# Side-chain replacements in an antibody Fv against a bacterial VOC domain-containing protein

Target, a bacterial VOC domain-containing protein: MIKEIVYELDPNHIGIIIPCEIKNKIEKDSGNFFVEDKIQGVSVCFVWDESMNIFKEYITQEGRAKNYKLGYNHICFDIDTHHEMRKLHKKILKSRLGVRLTLPEPSPTKQCNIVTFYKILGLGIVEFNILD

Starting Fv, with heavy chain (HC) and light chain (LC) each numbered sequentially: VH: DVQLQESGPSLVKPSQTLSLTCSVTGDSVTRRYWSWIRKFPGNRLEYMGYVSLLGSINYNPSLKSRISITRDTSKNQYYLDLNSVTTEDTATYYCANHKRGYWGQGTLVTVSA VL: DIVLTQSPATLSVTPGNSVSLSCRASQSVSMDLHWYQQKSHESPRLLIKAASVRASGIPSRFSGSGSGTDFTLSINSVETEDFGMYFCQQYFKRHITFGGGTKLEIK

Modelled complex:
């Protein structure tokens, strides 16, 4: 099952859409600062979550994210190679449970390398970070 | 609790193949990145290679012609073979998960006539 | 390959004083950097993961900072058990590399 394959992957981060007005509270509570992404017109802050043992990527609800719902947006997993990503892509399509939303492209954030987004039924928006 | 334990010979002759086993307990060899790292006399650490959770292999280019990393999912083990060793391969060999930062105890392998 | 340069190579300190150890990457590794302590005859001990996250059981006198290319490990009020080798490791892409280490010794 495609869900079993994805759940076994190595997680990178969870993307979370936040209201712009709480940026200062997040900076104060975490000790980290938002960085502007001028390409997407948002601000982004990565904060470690001890209970989930993963980074949260806080994204301001502005620019290209203006119409996104607040809260959980996506989960990102690491994929070792483009070859493995191509194999996973074929499995996702064969399952008829998902579609690719973006072609692999350099990440606008410094946290990731080459990223591609999918919508997968039952999982929502899933980002894959390709390491090679 | 995840534990990594290296096993294999402590003495290998030049030109032979160094073969080591890492036994993994508390996690699956198919769920993580599993690496081999060695420490030379003089405290220099060298990444040797890894096997990914999906089975892809990455080797340090300096070792590419002589190294092989494999795994056995039924035994929950992964392996290092280093061919054509010389005295310069004398080191403490560690199995590790380099992304999560945990290591085995290490095993000293001496390459000597 | 991403080269990690640690400085100084040796750092002498009187217990109770604070120190900072440097790790500089030849290209950005984002936050994908670990700090380890290694004492004689022991395996490396993870101190700081992901540049700034203290590993479980590590005393609060250890802290990490930085992202991209410049990283710092700080030890406030060095204790006698803190002497030994310190290494940085990056894992940003597939090519894993280590710094050359900093030896922390008693002054």
């Amino acid at each position: 099952m495609i869900k079993e394959i994805v759940y076994e992957l190595d997680p990178n981060h969870i993307g979370i859409i936040i209201p712009c007005e709480i940026k200062n509270k997040i900076e104060k509570d975490s000790g980290n600062f938002f960085v502007e992404d001028k390409i997407q017109g948002v601000s982004v802050c990565f904060v470690w979550d001890e209970s989930m043992n993963i980074f949260k990527e806080y994204i301001t609800q502005e620019g290209r994210a203006k119409n996104y719902k607040l809260g959980y947006n996506h989960i990102c997993f690491d994929i070792d190679t483009h070859h493995e990503m191509r194999k996973l892509h074929k499995k996702i399509l064969k399952s008829r449970l998902g579609v690719r939303l973006t072609l692999p492209e350099p990440s606008p954030t410094k946290q990731c390398n080459i990223v591609t987004f999918y919508k997968i039924l039952g999982l929502g928006i899933v980002e894959f970070n390709i390491l090679d | 609790d995840v534990q990594l334990q290296e096993s294999g010979p402590s003495l290998v002759k030049p030109s032979q193949t160094l073969s080591l086993t890492c036994s993994v307990t508390g996690d699956s060899v198919t769920r993580r990145y599993w690496s081999w790292i060695r420490k030379f006399p003089g405290n220099r650490l060298e990444y040797m290679g890894y096997v990914s959770l999906l089975g892809s292999i990455n080797y340090n280019p300096s070792l590419k012609s002589r190294i092989s990393i494999t795994r056995d999912t039924s035994k929950n083990q992964y392996y290092l073979d280093l061919n054509s060793v010389t005295t310069e391969d004398t080191a403490t060999y560690y199995c590790a998960n380099h992304k999560r930062g945990y290591w085995g105890q290490g095993t000293l392998v001496t390459v000597s006539a | 390959d991403i080269v990690l340069t640690q400085s100084p190579a040796t750092l002498s300190v009187t217990p109770g004083n604070s120190v900072s150890l440097s790790c500089r990457a030849s290209q950005s590794v984002s936050m994908d950097l670990h700090w380890y302590q290694q004492k004689s005859h022991e395996s490396p001990r993870l101190l700081i993961k992901a540049a700034s996250v203290r590993a479980s059981g590590i005393p609060s006198r250890f802290s990490g900072s930085g992202s991209g290319t410049d990283f710092t490990l700080s030890i406030n009020s060095v204790e006698t058990e803190d002497f030994g080798m310190y290494f940085c490791q990056q894992y940003f892409k597939r090519h894993i590399t280590f710094g050359g280490g900093t030896k922390l010794e008693i002054k």

All structures and outcomes here were computed rather than measured, and real binding may differ.

## HC L53→W and LC V53→W

In simulations, this variant was predicted to bind far less favorably than the parent sequence. HC L53 in CDR-H2 had rested against target L9, and LC V53 in CDR-L2 against target W48. The variant could not be placed reliably on the target. Tryptophan may have been too bulky at either site.

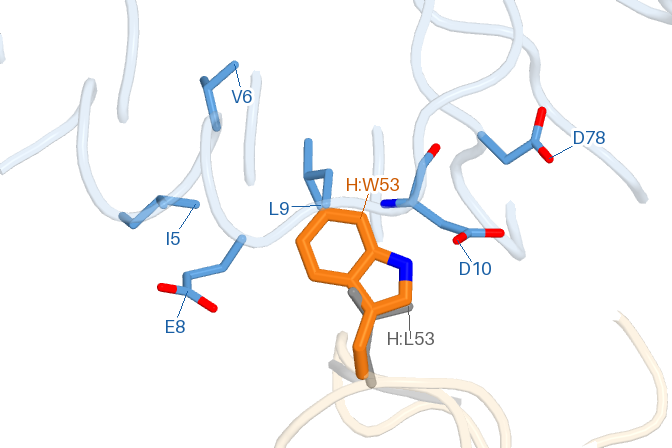
HC L53→W overlaid on the parent pose near target E8, L9 and D10, with the old side chain gray, the new one orange and target residues blue. These views use one predicted model apiece and draw its polar contacts as dashes; the text goes by what most predictions agree on, which may be fewer bonds.

## HC L53→P and LC S30→D

This pair was predicted to be strongly affinity-reducing. HC L53 had contacted target L9, while LC S30 in CDR-L1 had hydrogen-bonded to target Q111 and the backbone of target K110. Proline restricts the backbone, and aspartate lacks serine's hydrogen-bond donor, but no dependable pose emerged to distinguish their effects.

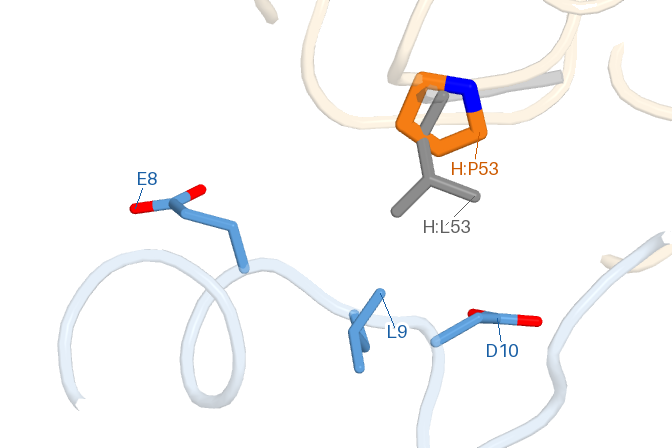
HC L53→P overlaid on the parent pose beside target E8, L9 and D10.

## HC R31→S and LC S30→E

The model suggested that these replacements greatly loosened binding, leaving the pose uncertain. HC R31 in CDR-H1 had formed a salt bridge with target E8, which serine could not reproduce. Glutamate also removed the LC S30 hydroxyl beside target K110 and Q111. Either loss could have mattered.

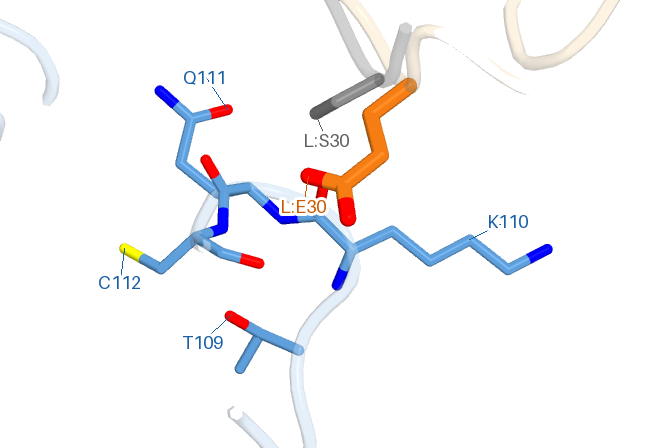
LC S30→E overlaid on the parent pose near target K110 and Q111.

## HC S56→T and LC S30→Q

This variant was computed to bind much less favorably and had no reliable pose. HC S56 in CDR-H2 had hydrogen-bonded to target D80 and E84. Threonine kept the hydroxyl but added a branch, and glutamine lengthened LC 30. Neither added charge, so a poor fit at one of these serine sites was a plausible cause.

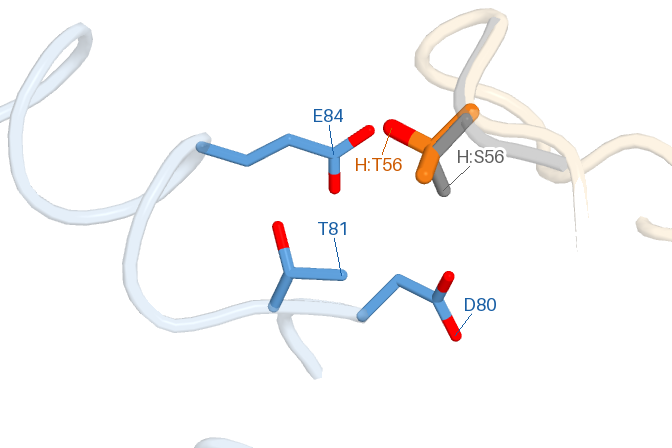
HC S56→T overlaid on the parent pose beside target D80, T81 and E84.

## HC K99→S and LC A50→H

Prediction classed this variant as strongly affinity-reducing, with no trustworthy pose. HC K99 in CDR-H3 had formed salt bridges with target D10 and D78, and serine lacked both its charge and its reach. Histidine may also have crowded target F55, against which LC A50 had packed.

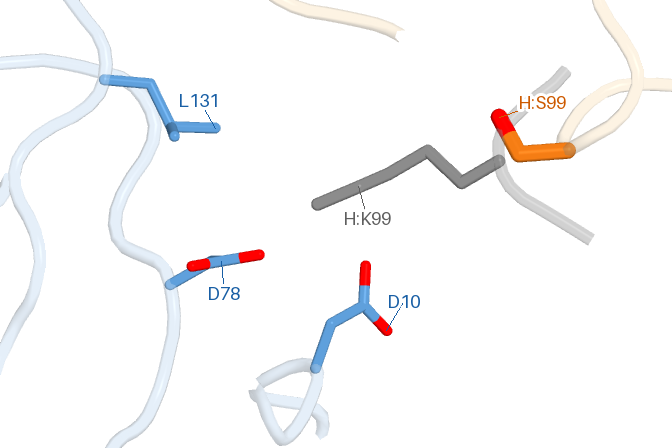
HC K99→S with target D10, D78 and L131.

## HC L53→P and HC I57→L

The modeled complex indicated much tighter binding, and this variant became the parent sequence. HC P53 only grazed target E8 and D10, where leucine had packed against target L9. HC 57 made no persistent contact before or after. Elsewhere, HC R32 gained a salt bridge with target D10 and HC Y33 reached target L131, while LC M31 lost target F55.

Proline may have stiffened CDR-H2 in a useful shape, although neither replacement was tested alone. Its success here cast suspicion on LC S30→D in the earlier pairing.

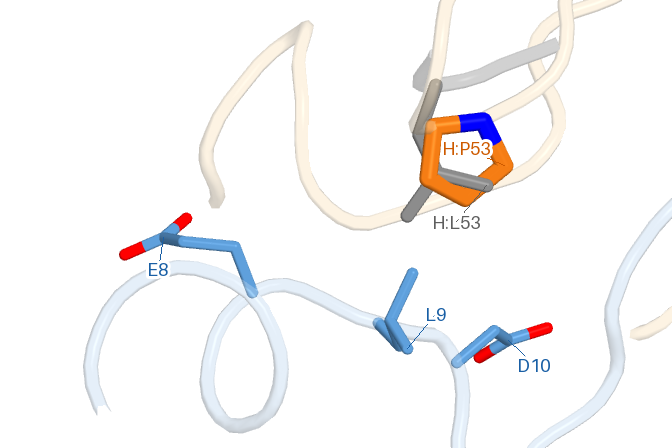
HC L53→P with target E8, L9 and D10.

## HC Y33→G and HC S56→A

In simulations, predicted binding was far less favorable than for the new parent sequence, and the pose was unresolved. HC Y33 in CDR-H1 had packed against target D10, D80 and L131 and hydrogen-bonded to the D80 backbone. Removing its ring along with the HC S56 hydroxyl probably left target D80 poorly supported.

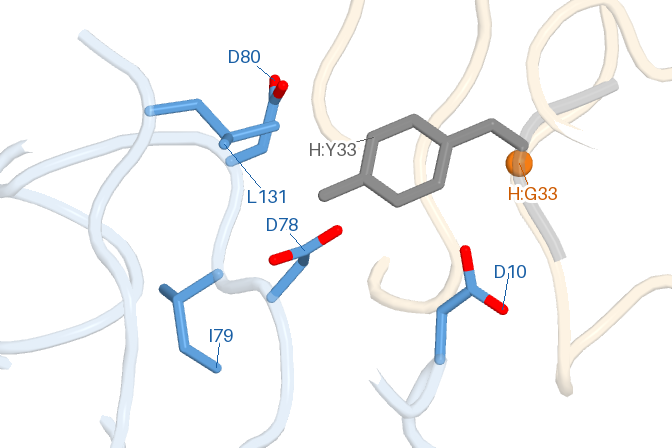
HC Y33→G overlaid on the parent pose near target D10, D80 and L131.

## HC R32→G and LC H95→D

This pair was predicted to be affinity-enhancing and was carried forward into the parent sequence. HC 32 traded its salt bridge with target D10 for a backbone-to-backbone hydrogen bond with target E8. LC 95 in CDR-L3 had no lasting contact in either form.

HC T30 gained a hydrogen bond to target E8, HC P53 packed against target L9, and LC M31 recovered target F55. HC R31 lost its salt bridge, and HC Y33 lost target L131 and its bond to the target D80 backbone. Glycine may have let CDR-H1 settle against the target, though an indirect contribution from LC D95 remained possible.

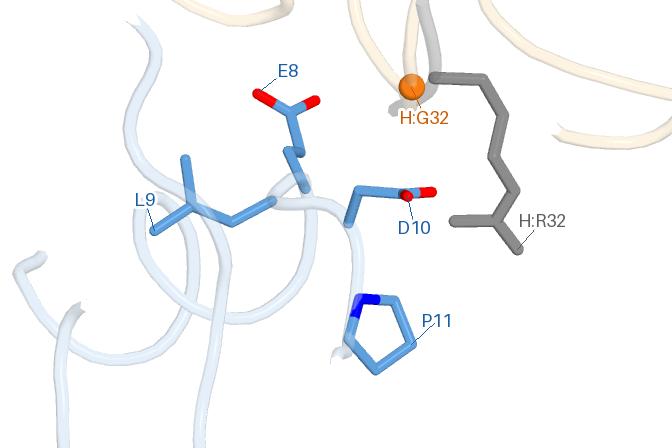
HC R32→G with target E8, L9, D10 and P11.

## HC P53→H and LC V53→F

The model pointed to much looser binding. HC H53 still touched target L9, and LC F53 spread from target W48 onto V47 and F55. However, HC G32 lost its backbone bond to target E8, and HC L54 lost target L9. The larger rings may have displaced the heavy-chain loops.

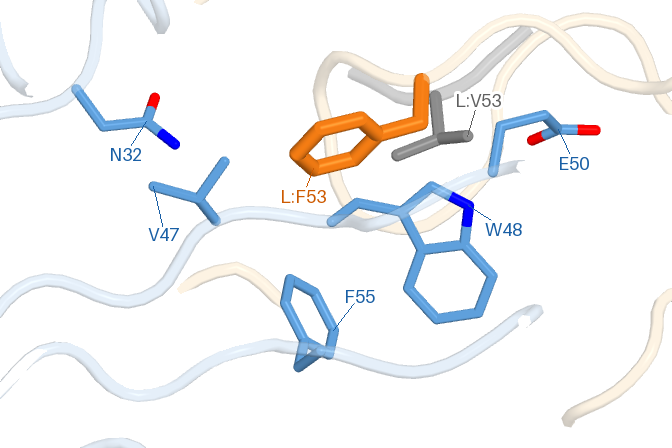
LC V53→F with target V47, W48 and F55.

## HC S52→G and LC F92→T

This variant was expected to bind about as favorably as the parent sequence, which was retained. Glycine gave up the contact of HC S52 with target D80 and its hydrogen bond to target E84. LC 92 lost a marginal contact with target K110, and LC K93 its hydrogen bond to target N113. New packing of HC L54 against target I5 may have compensated.

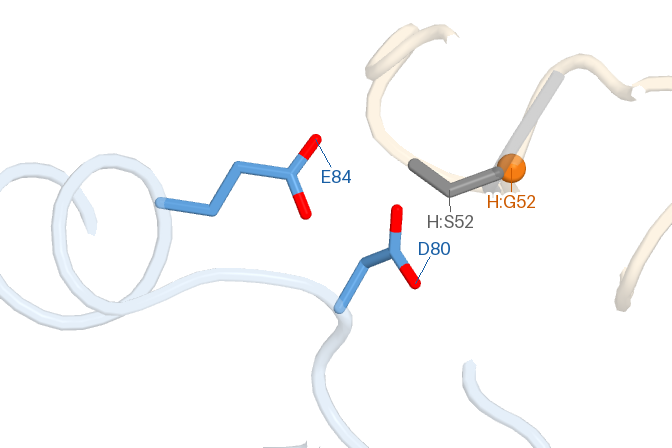
HC S52→G with target D80 and E84.

## HC Y33→W and LC S30→T

These replacements were predicted to be roughly affinity-neutral and were not kept. HC W33 preserved contact with target D80, exchanging target D10 for D78 and L131. LC T30 packed against target K110, which serine by then only brushed. HC R31 gained contacts with target L9 and D10, while HC T30 and G32 lost hydrogen bonds to target E8, and HC S56 lost one to target E84. These changes apparently balanced.

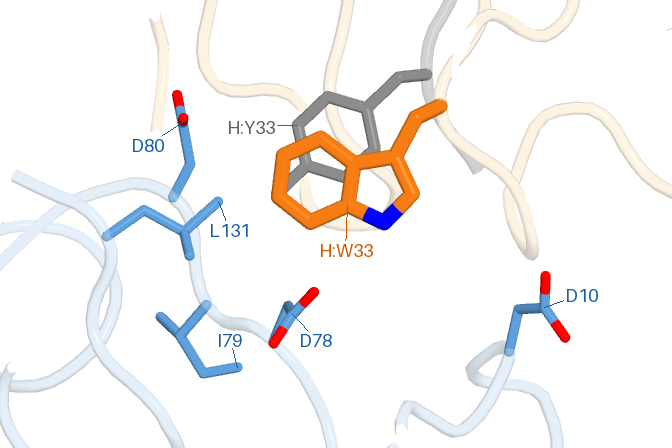
HC Y33→W with target D10, D78, D80 and L131.

## HC G32→D and HC S56→A

The modeled complex suggested greatly loosened binding. HC D32 lost the backbone bond to target E8 and placed a negative charge near target D10, probably causing repulsion. HC A56 kept a backbone hydrogen bond to target E84 but could not supply the hydroxyl's bond. HC P53 also lost target L9.

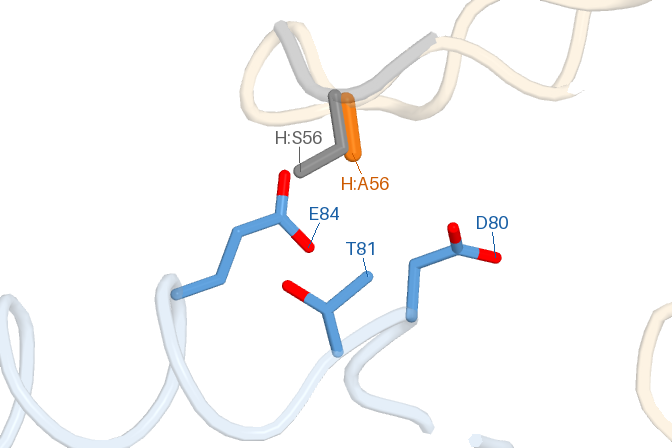
HC S56→A with target D80, T81 and E84.

## HC T30→G and HC L54→A

In simulations, this variant was predicted to bind far less favorably. Glycine removed the HC T30 hydrogen bond to target E8. HC L54 in CDR-H2 had spanned target L9 and E84, whereas alanine reached only E84. HC G32 and P53 also lost their hold on target E8 and L9, suggesting that the whole patch had loosened.

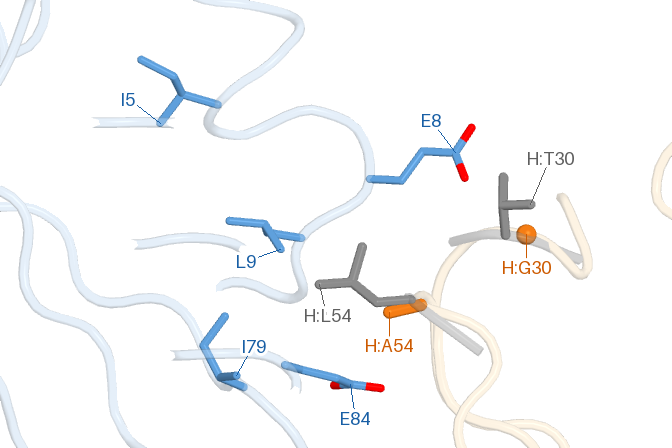
HC L54→A and HC T30→G with target E8, L9 and E84.

## HC G32→L and HC L54→A

The prediction classed this pair as strongly affinity-reducing. HC L32 lacked the backbone bond to target E8 and only skimmed target D10. Again, HC A54 and P53 both missed target L9, and HC S56 no longer packed against target E84. The repeated pattern implicated the loss of leucine at HC 54, without isolating it.

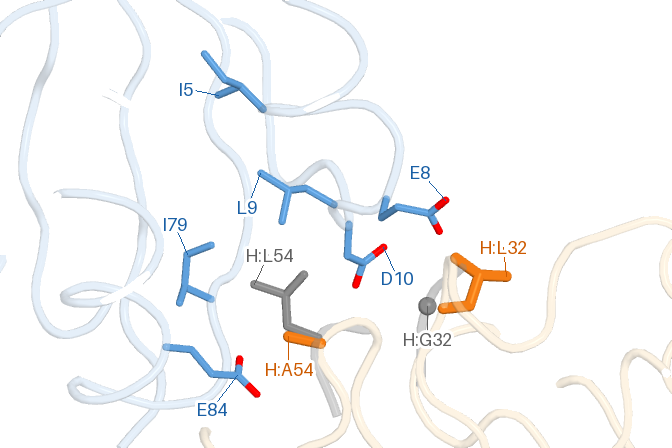
HC L54→A and HC G32→L with target E8, L9, D10 and E84.

## HC T30→Q and HC G32→H

The model suggested essentially unchanged binding, so the parent sequence stayed. HC Q30 still hydrogen-bonded to target E8. HC H32 kept the backbone bond to E8 and added a hydrogen bond to target D10, so glycine was not essential there. HC Y33 gained a bond to target D80, while LC M31 lost target F55.

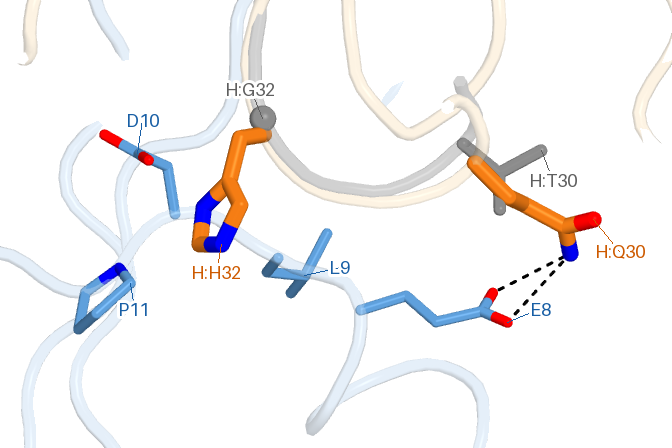
HC G32→H and HC T30→Q with target E8, L9 and D10.

## HC S56→Q and LC V53→I

This variant was predicted to bind less favorably than the parent sequence. HC Q56 reached target D80 and T81 and hydrogen-bonded to T81, but kept only the backbone bond to target E84. LC I53 added target F55 to its W48 contact, while LC M31 lost F55. The new contacts apparently did not repay these losses.

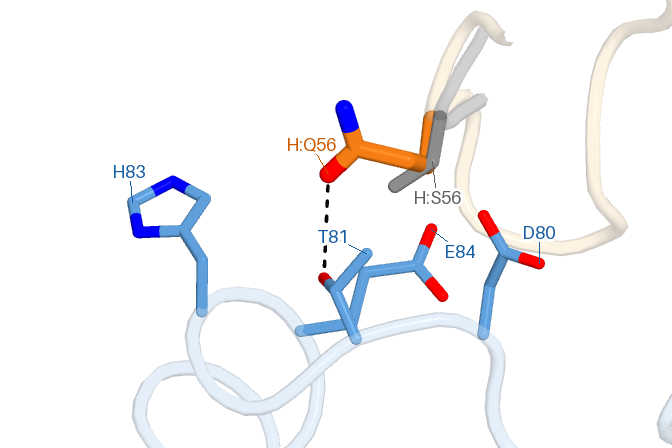
HC S56→Q with target D80, T81 and E84.

## The final design

The best design carried HC R32→G, HC L53→P, HC I57→L and LC H95→D. It had a confidently modeled interface and was predicted to bind far better than the starting Fv.

Final sequence: VH: DVQLQESGPSLVKPSQTLSLTCSVTGDSVTRGYWSWIRKFPGNRLEYMGYVSPLGSLNYNPSLKSRISITRDTSKNQYYLDLNSVTTEDTATYYCANHKRGYWGQGTLVTVSA VL: DIVLTQSPATLSVTPGNSVSLSCRASQSVSMDLHWYQQKSHESPRLLIKAASVRASGIPSRFSGSGSGTDFTLSINSVETEDFGMYFCQQYFKRDITFGGGTKLEIK

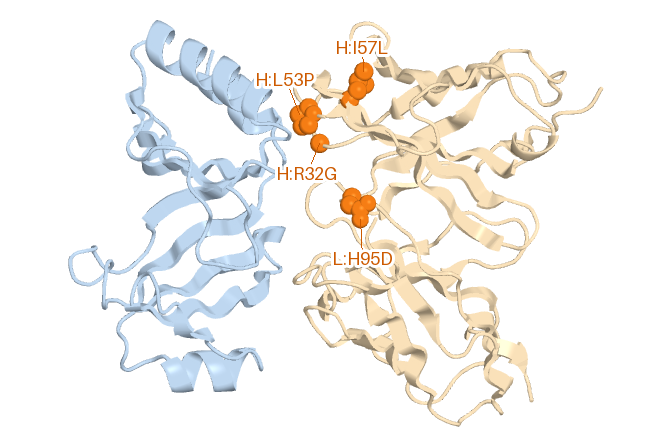
The final complex, with the target pale blue, the binder pale orange and the replaced side chains as orange spheres.

## What the target wanted from a binder

The predictions favored complementing the target's acidic surface. HC K99 and R100 supplied positive charge to target D10, with K99 also reaching target D78. LC R94 paired with target D80, which was flanked by aromatic HC Y33 and Y50. Tryptophan was tolerated at HC 33. Small, polar HC S56 suited target E84, and every variant replacing it fared worse.

At target E8 and L9, the predictions favored a hydrogen-bonding side chain at HC 30, glycine or histidine at HC 32, proline at HC 53 and leucine at HC 54. Against target F46, W48 and F55, they favored keeping LC M31, K49, A50 and V53.

Disfavored variants carried aspartate or leucine at HC 32, alanine at HC 54, rings such as tryptophan or histidine at HC 53, anything larger than valine at LC 53, or aspartate, glutamate or glutamine at LC 30. Because all replacements came in pairs, these individual preferences remained inferences.